# Mutations in a nanobody directed at the LRCH4 calponin-homology domain

The target was the calponin-homology (CH) domain of human leucine-rich repeat and calponin homology domain-containing protein 4.

Target sequence: VPDEKDLMTQLRQVLESRLQRPLPEDLAEALASGVILCQLANQLRPRSVPFIHVPSPAVPKLSALKARKNVESFLEACRKMGVPEADLCSPSDLLQGTARGLRTALEAVKRVGG

Starting nanobody, numbered sequentially along the chain: EVQLVESGGGLVQPGGSLRLSCAASGFTFSDYDMSWVRQAPGKGLEWIGTIDDDGEKDYNPSLKSLVTISRDNSKNTLYLQMNSLRAEDTATYYCAADSGGYSEYDGGLKVYWGQGTTVTVSS

A model of the two together, with the target as the first chain:
């Protein structure tokens, strides 16, 4: 069984390198809004995610609906980058931070050659 | 010029109902997420709920059973229905419009606020 700790470490390294900033200690929680993942997709291929939902002063916490829209946009970007359907997780996997969600993000990076 | 004008506030007895309206102009109303936010005297802002450009609704869980948000894109108007009002619902109620996010290429999040309408729940 793959070590989830190793997947988390790999993903953190890729994200921090690609986005050129440090990420919070609880990476699964940080990814749950989908914002970071959408930003990764656009770094890998510009314009892959045309619109990223973020909190605002009027709506200071990103809603579950908006978070789901973000992760769905990320998965569609992964599909267009050539990640096979068999390697794509569900939106729930990304929202919950499962090992399968972590693997999907890493697969997108590998496919772009990054 | 962007304008958001709330109306429908006033004095209401406990247990009563009230419908607030927000008339919008100066932007493409149907493209924006619309929210209601309130501020009780001496308190911070409390998000009530949001209805997005697709008509999907999200509510503050503590208020969900008491409020209904709706929009009429043909009239550029946002509505808040409040039922079973209590003294703690006394507040200034604000309408807000926001782009909901950003495009990497079109600039940042845009947010507009109304002036507010006051609701007082008292005997």
């Amino acid at each position: 069984v793959p070590d989830e700790k190793d997947l988390m470490t790999q993903l953190r390294q890729v994200l921090e390198s690609r986005l050129q900033r440090p990420l919070p200690e609880d990476l699964a929680e940080a990814l749950a809004s989908g914002v970071i993942l959408c930003q990764l997709a656009n770094q890998l291929r510009p314009r892959s995610v045309p619109f990223i939902h973020v909190p605002s002063p009027a709506v200071p916490k990103l809603s579950a609906l908006k978070a789901r829209k973000n992760v769905e946009s990320f998965l569609e970007a992964c599909r267009k980058m050539g990640v096979p359907e068999a390697d794509l997780c569900s939106p729930s996997d990304l929202l919950q931070g499962t090992a399968r969600g972590l693997r999907t993000a890493l697969e997108a990076v590998k496919r772009v050659g990054g | 010029e962007v304008q958001l004008v709330e109306s429908g506030g006033g004095l209401v007895q406990p247990g009563g109902s009230l419908r607030l309206s927000c008339a919008a102009s100066g932007f493409t109303f149907s493209d924006y997420d619309m929210s209601w936010v309130r501020q009780a005297p001496g308190k911070g802002l409390e998000w009530i709920g949001t209805i997005d450009d697709d008509g999907e609704k999200d509510y503050n869980p503590s208020l969900k059973s008491l409020v209904t948000i709706s929009r009429d894109n043909s009239k550029n108007t946002l509505y808040l229905q409040m039922n079973s009002l209590r003294a703690e619902d006394t507040a200034t109620y604000y309408c807000a419009a926001d782009s909901g996010g950003y495009s990497e290429y079109d600039g940042g999040l845009k947010v507009y606020w109304g002036q507010g309408t006051t609701v007082t729940v008292s005997s």

All structures and binding outcomes described here are computed predictions, not measurements.

## 1. Y105D

Y105D, in the nanobody's CDR3, was predicted to stabilize the complex and became the running best. Tyrosine had rested against target R47 and hydrogen-bonded to its backbone. Aspartate formed a salt bridge instead, suggesting that this arginine was better matched by an opposite charge. Binder V111 also gained contact with target P57.

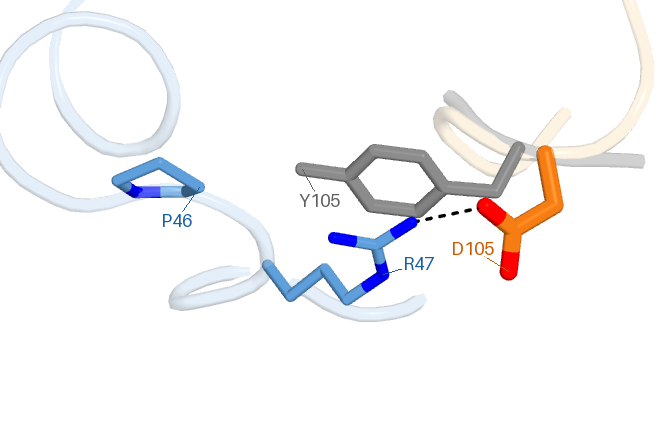
Y105D beside target P46 and R47, with the old side chain gray, the new one orange and target residues blue. Only one of the repeated predictions is pictured each time, with dashes for its possible hydrogen bonds; the text follows the consensus of the predictions, so the two can differ.

## 2. Y102A

Predicted affinity decreased with Y102A in CDR3. Alanine kept the backbone hydrogen bond to target I52, but lost the hydrogen bond to Q39 and the packing against I52 and V54. The tyrosine side chain therefore appeared to contribute beyond the backbone pairing.

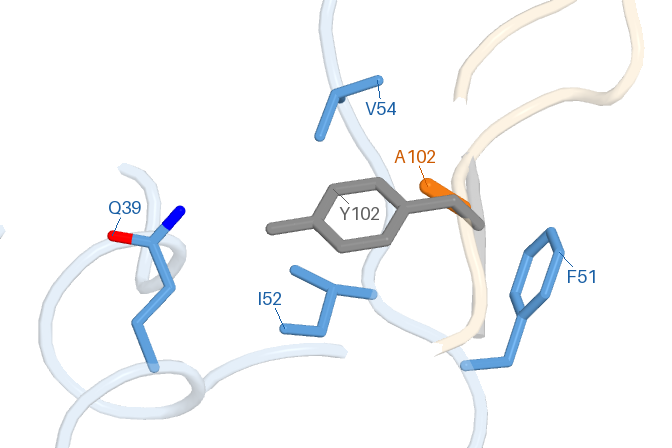
Y102A with target Q39, F51, I52 and V54.

## 3. D54E

D54E in CDR2 left predicted binding essentially unchanged and was not kept. Either acid formed a salt bridge with target K69, so the extra methylene offered no evident advantage.

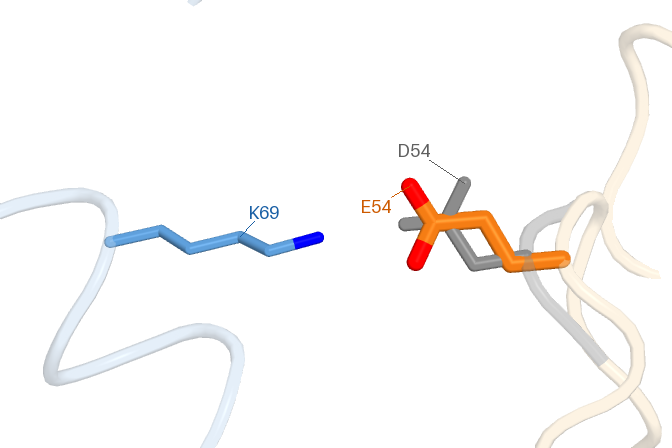
D54E beside target K69.

## 4. T50V, E104W and L109F

Combining T50V in CDR2 with E104W and L109F in CDR3 made the nanobody far less likely to bind, by the model. Previously, T50 had touched target V59, E104 had engaged target N42 and R47, and L109 had lain against target V54 and S56. The mutant could not be placed reliably, and no single mutation could be blamed.

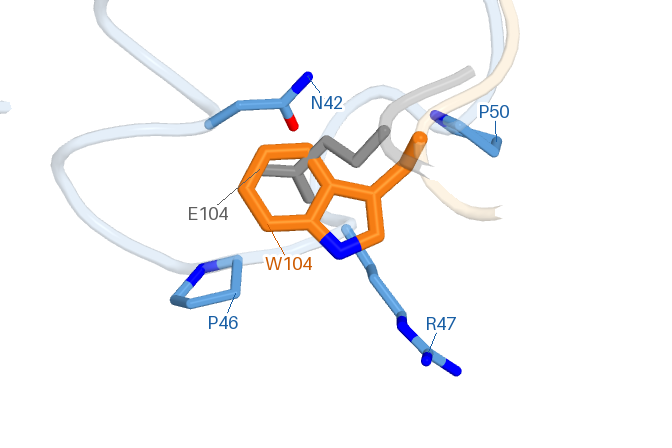
E104W with target N42, P46, R47 and P50.

## 5. G101Y

G101Y in CDR3 was predicted to destabilize the complex severely. Glycine had only grazed target residues F51 to V54, and the mutant had no dependable binding geometry. Its neighbors G100 and Y102 had both paired with the target backbone, so there may have been no room for a ring between them.

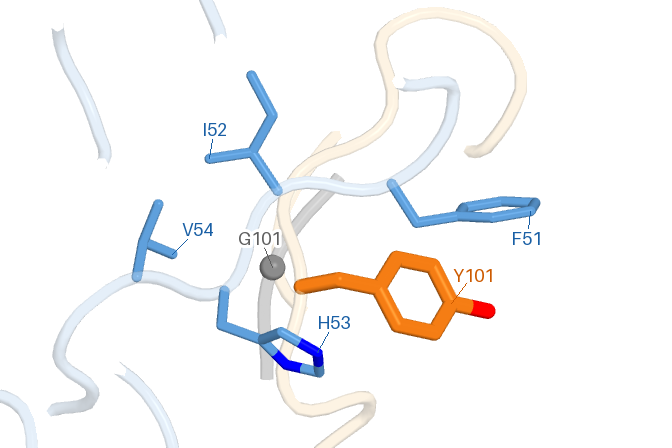
G101Y alongside target F51, I52, H53 and V54.

## 6. D33W, D52F and G107D

The mutant carrying D33W in CDR1, D52F in CDR2 and G107D in CDR3 came out ahead in the prediction, and all three mutations were carried forward. Position 33 traded a salt bridge with target K66 for packing against H53, V59, L62 and K66. Position 52, which had touched target K66, now reached V59 and S63 too. D107 made no lasting contact.

Binder S35 and W47 gained hydrogen bonds to the backbone of target A58, while some contacts disappeared, including the bridge from binder D54 to target K69. Burial of nonpolar surface by the two rings plausibly outweighed these losses, although this mutant could not separate the contributions.

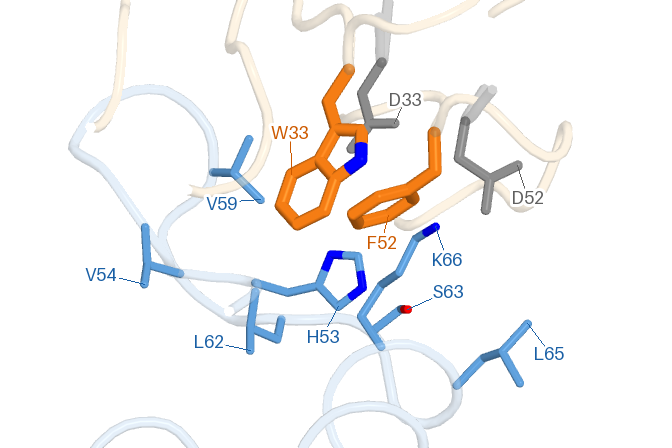
D33W and D52F among target H53, V59, L62, S63 and K66.

## 7. D54E

In this new background, D54E was predicted to boost binding and joined the running best. Aspartate had been bridging only to target K66, whereas glutamate reached both K66 and K69 and lay against L65 on the same helix. Binder E56 also gained packing against target S63 and L65 and a bridge to K66. The extra length, neutral earlier, apparently became useful once the surrounding contacts had shifted.

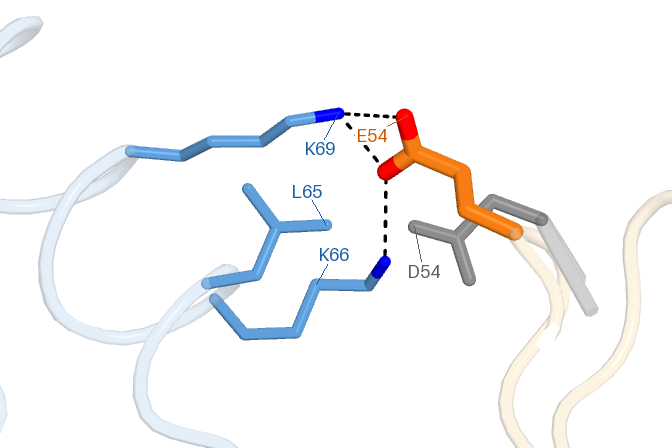
D54E with target L65, K66 and K69.

## 8. L109F

L109F in CDR3 came out level in the prediction and was set aside. Phenylalanine retained leucine's contact with target V54 but not S56, while binder D105 gained packing against target R47. A larger hydrophobic group seemed tolerated but unnecessary.

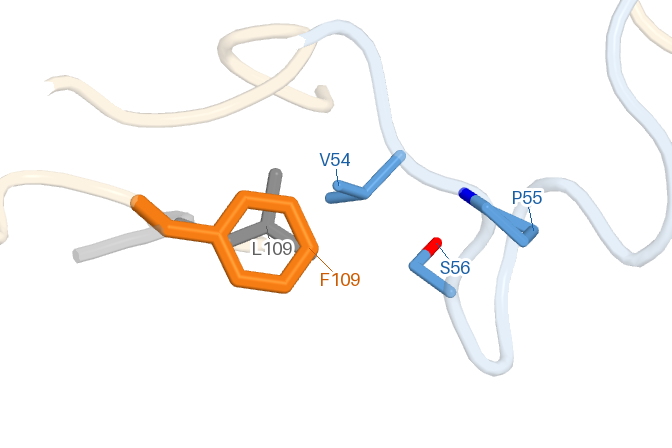
L109F near target V54, P55 and S56.

## 9. E104D

Predicted affinity held steady with E104D in CDR3, and glutamate stayed. The shorter acid lost contact with target P46 but still touched N42 and R47 and hydrogen-bonded to the R47 backbone. The proline contact thus looked dispensable.

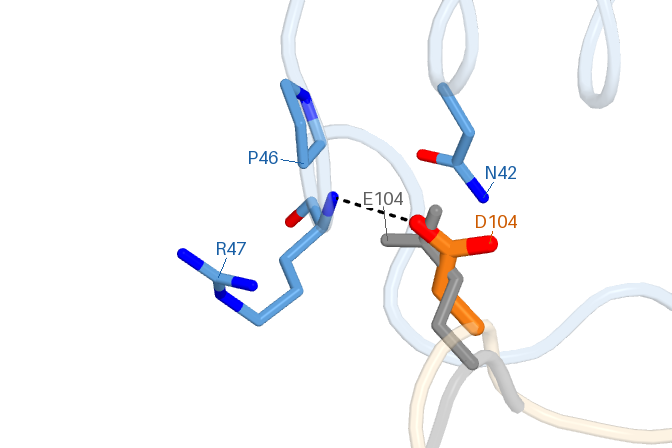
E104D with target N42, P46 and R47.

## 10. F52N

F52N in CDR2 was predicted to diminish binding sharply. The ring had covered target V59, S63 and K66, whereas asparagine merely brushed L65 and K69. Binder W33 shifted from target V59 and L62 toward L65 and K69, and binder S35 lost its hydrogen bond to target A58. The ring may have helped hold this part of the interface in register.

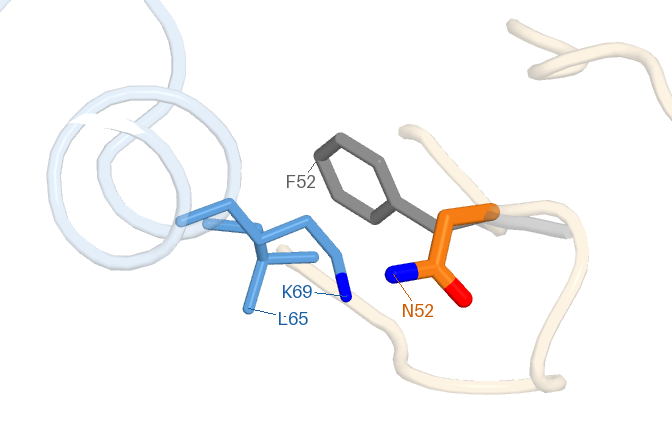
F52N near target L65 and K69, with the old binder superimposed on the new pose.

## 11. S99L

With S99L in CDR3, the nanobody fell far behind in the prediction. Both side chains made only glancing contact with target F51, and binder G100 even gained a backbone hydrogen bond to target H53. The contacts did not explain the loss.

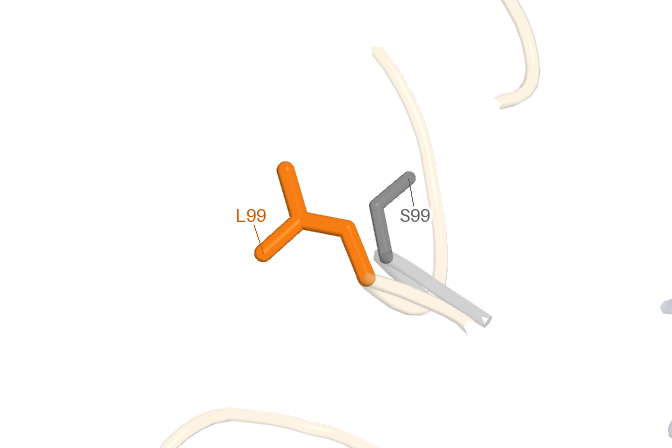
S99L, with no target residue near enough to be drawn.

## 12. D98G, Y102L and E104R

Together, the CDR3 mutations D98G, Y102L and E104R greatly decreased predicted affinity. The original residues had hydrogen-bonded to target S56, Q39 and the R47 backbone, respectively, and the mutant yielded no trustworthy pose. Removing those side chains and placing a positive charge near target R47 could both have contributed.

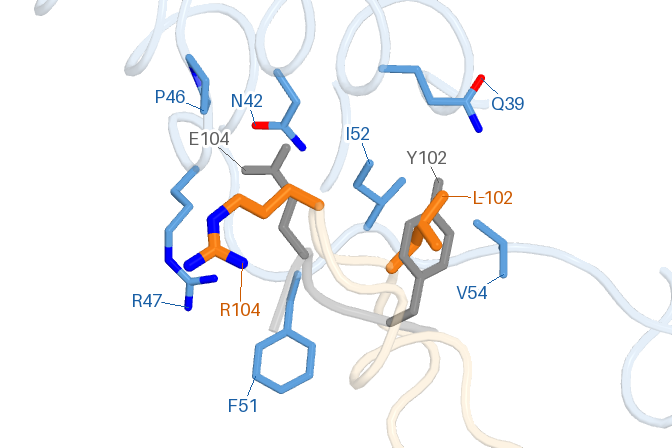
Y102L and E104R with target Q39, N42, R47, I52 and V54.

## 13. W33D, D105Y and G108P

The reversions W33D and D105Y, combined with G108P in CDR3, were predicted to destabilize the complex. Position 33 exchanged broad packing for a salt bridge to target K66, while position 105 exchanged its bridge to target R47 for packing on P46 and R47. Position 108 had no persistent contact either way, and binder E54 lost its bridge to target K69. Undoing earlier gains was a plausible cause, though proline might also have constrained the loop.

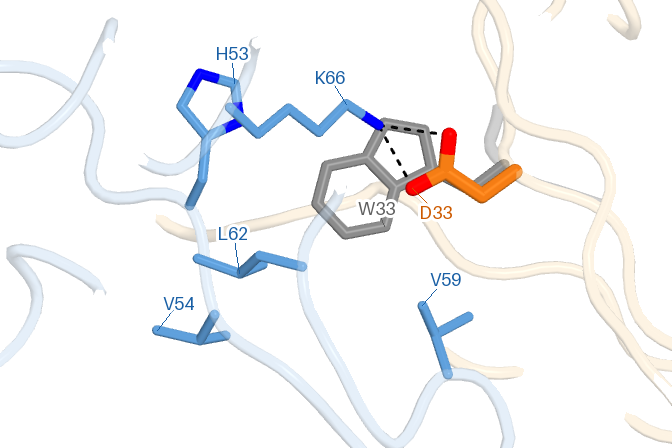
W33D among target H53, V54, V59, L62 and K66.

## 14. E56R

The CDR2 charge reversal E56R left the nanobody much less likely to bind, by the model. Glutamate had hydrogen-bonded to target S63, touched L65 and bridged to K66. Arginine lost these interactions and sat near target K69, where repulsion probably added to the cost.

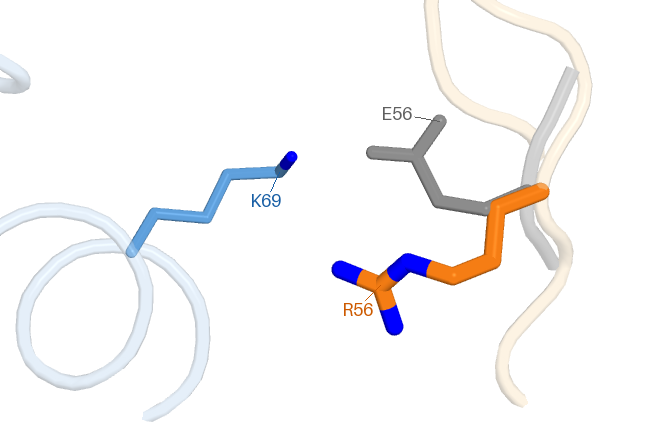
E56R near target K69, with the old binder superimposed on the new pose.

## 15. D53W

Predicted affinity decreased steeply with D53W in CDR2. A salt bridge to target K66 gave way to packing against target F51, and binder F52, E54 and E56 each lost an interaction. The bulky ring seemed to unsettle its neighbors as well as remove a useful charge.

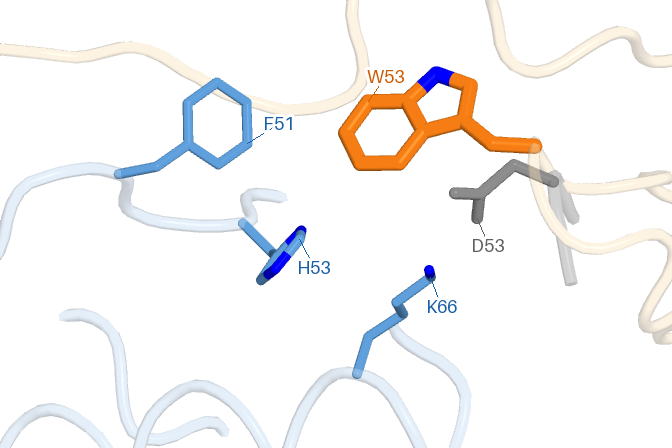
D53W with target F51, H53 and K66.

## 16. F52H

F52H made no appreciable difference to predicted binding and was not adopted. Histidine kept the contact with target S63 but not those with V59 and K66, while binder D58 gained packing against target S63. Set beside the asparagine result, this suggested that a flat ring mattered more than strong hydrophobicity.

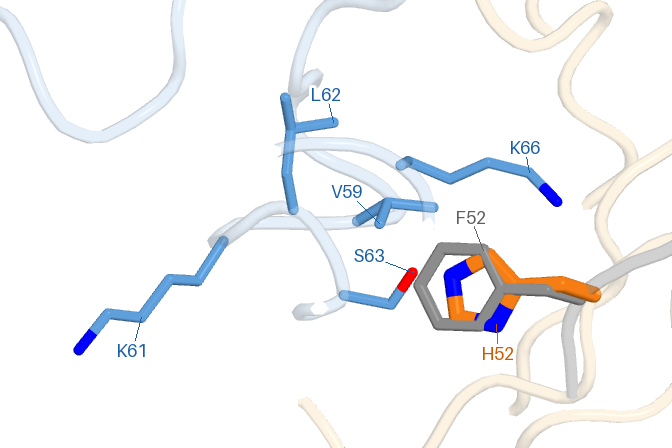
F52H among target V59, K61, L62, S63 and K66.

## 17. S35V, E54D and S103V

S35V, E54D and S103V, one in each CDR, together came out far behind in the prediction. V35 still touched target A58 but lacked the hydroxyl to bond with its backbone. D54 kept the bridge to target K66 but lost L65 and K69, and position 103 remained peripheral. Binder W47 also lost its hydrogen bond to target A58, and binder E56 its bridge to target K66. The damage may have been cumulative.

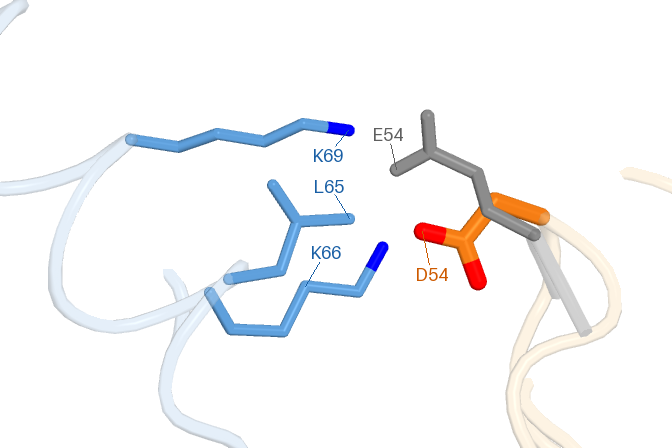
E54D with target L65, K66 and K69.

## 18. D58N

The CDR2 mutant D58N was about as likely to bind as the running best, by the model, and was not retained. Aspartate had scarcely met the target, whereas asparagine hydrogen-bonded to the backbone of target K61 and L62. These bonds may only have replaced similar ones to water.

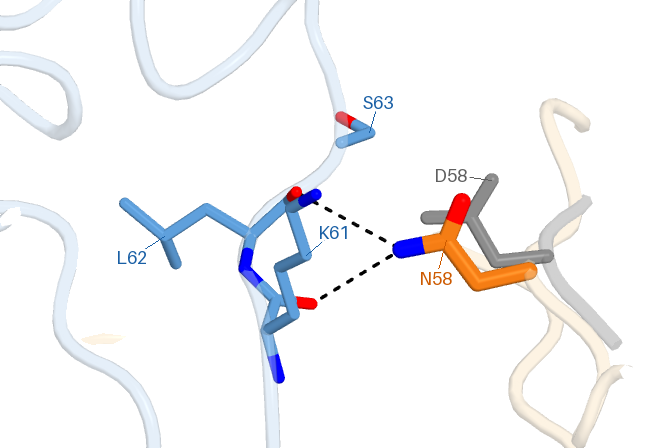
D58N beside target K61, L62 and S63.

## 19. W33M

W33M in CDR1 was predicted to diminish binding greatly. Methionine touched target V59 and K66 but not H53 or L62, and binder E56 lost its hold on target S63 and L65. A flexible hydrophobic chain apparently could not replace the broad indole ring.

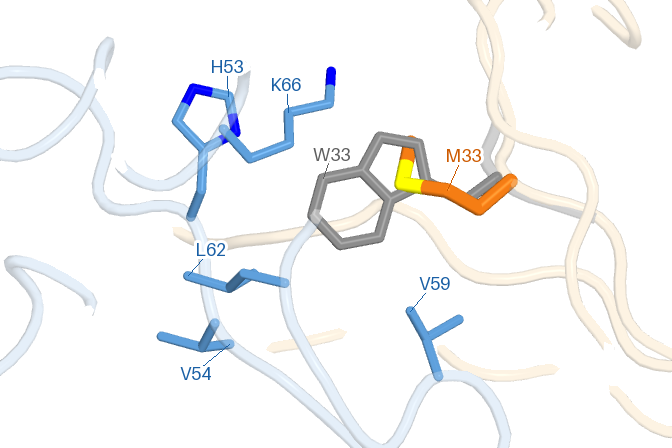
W33M among target H53, V54, V59, L62 and K66.

## The overall best and what the target favors

The best design was mutant 7, carrying D33W, D52F, D54E, Y105D and G107D. It came out far ahead of the starting nanobody in the prediction, with a confidently modeled interface.

Final sequence: EVQLVESGGGLVQPGGSLRLSCAASGFTFSDYWMSWVRQAPGKGLEWIGTIFDEGEKDYNPSLKSLVTISRDNSKNTLYLQMNSLRAEDTATYYCAADSGGYSEDDDGLKVYWGQGTTVTVSS

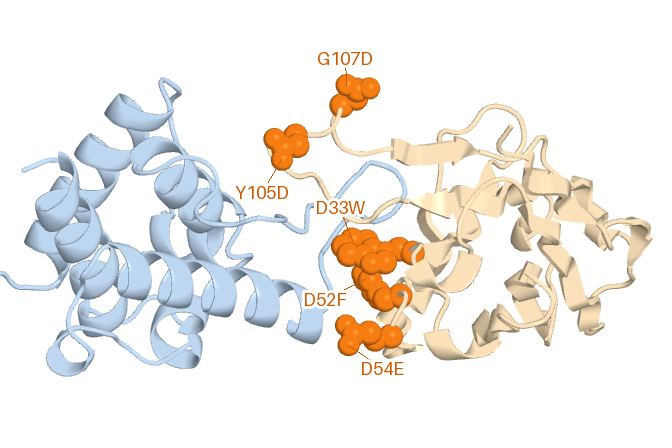
The final complex, with the target pale blue, the binder pale orange and side chains that differ from the start as orange spheres.

The predictions favored aromatic side chains against the target loop around V59 and L62: tryptophan at binder position 33, and phenylalanine or histidine at 52. Nearby, binder S35 and W47 supplied hydrogen bonds to the backbone of target A58. The target's basic residues were best met by acids, with binder D53, E54 and E56 facing the helix bearing K66 and K69, and binder D105 facing target R47. Glutamate's reach at position 54 helped only in the background containing the new rings, while either acid served at 104.

In CDR3, the predictions favored keeping glycine at 101 and tyrosine at 102, where the loop paired with the target backbone. They disfavored bulky replacements at binder positions 53, 99 and 101, a positive charge at 56, and loss of the rings at 33, 52 and 102.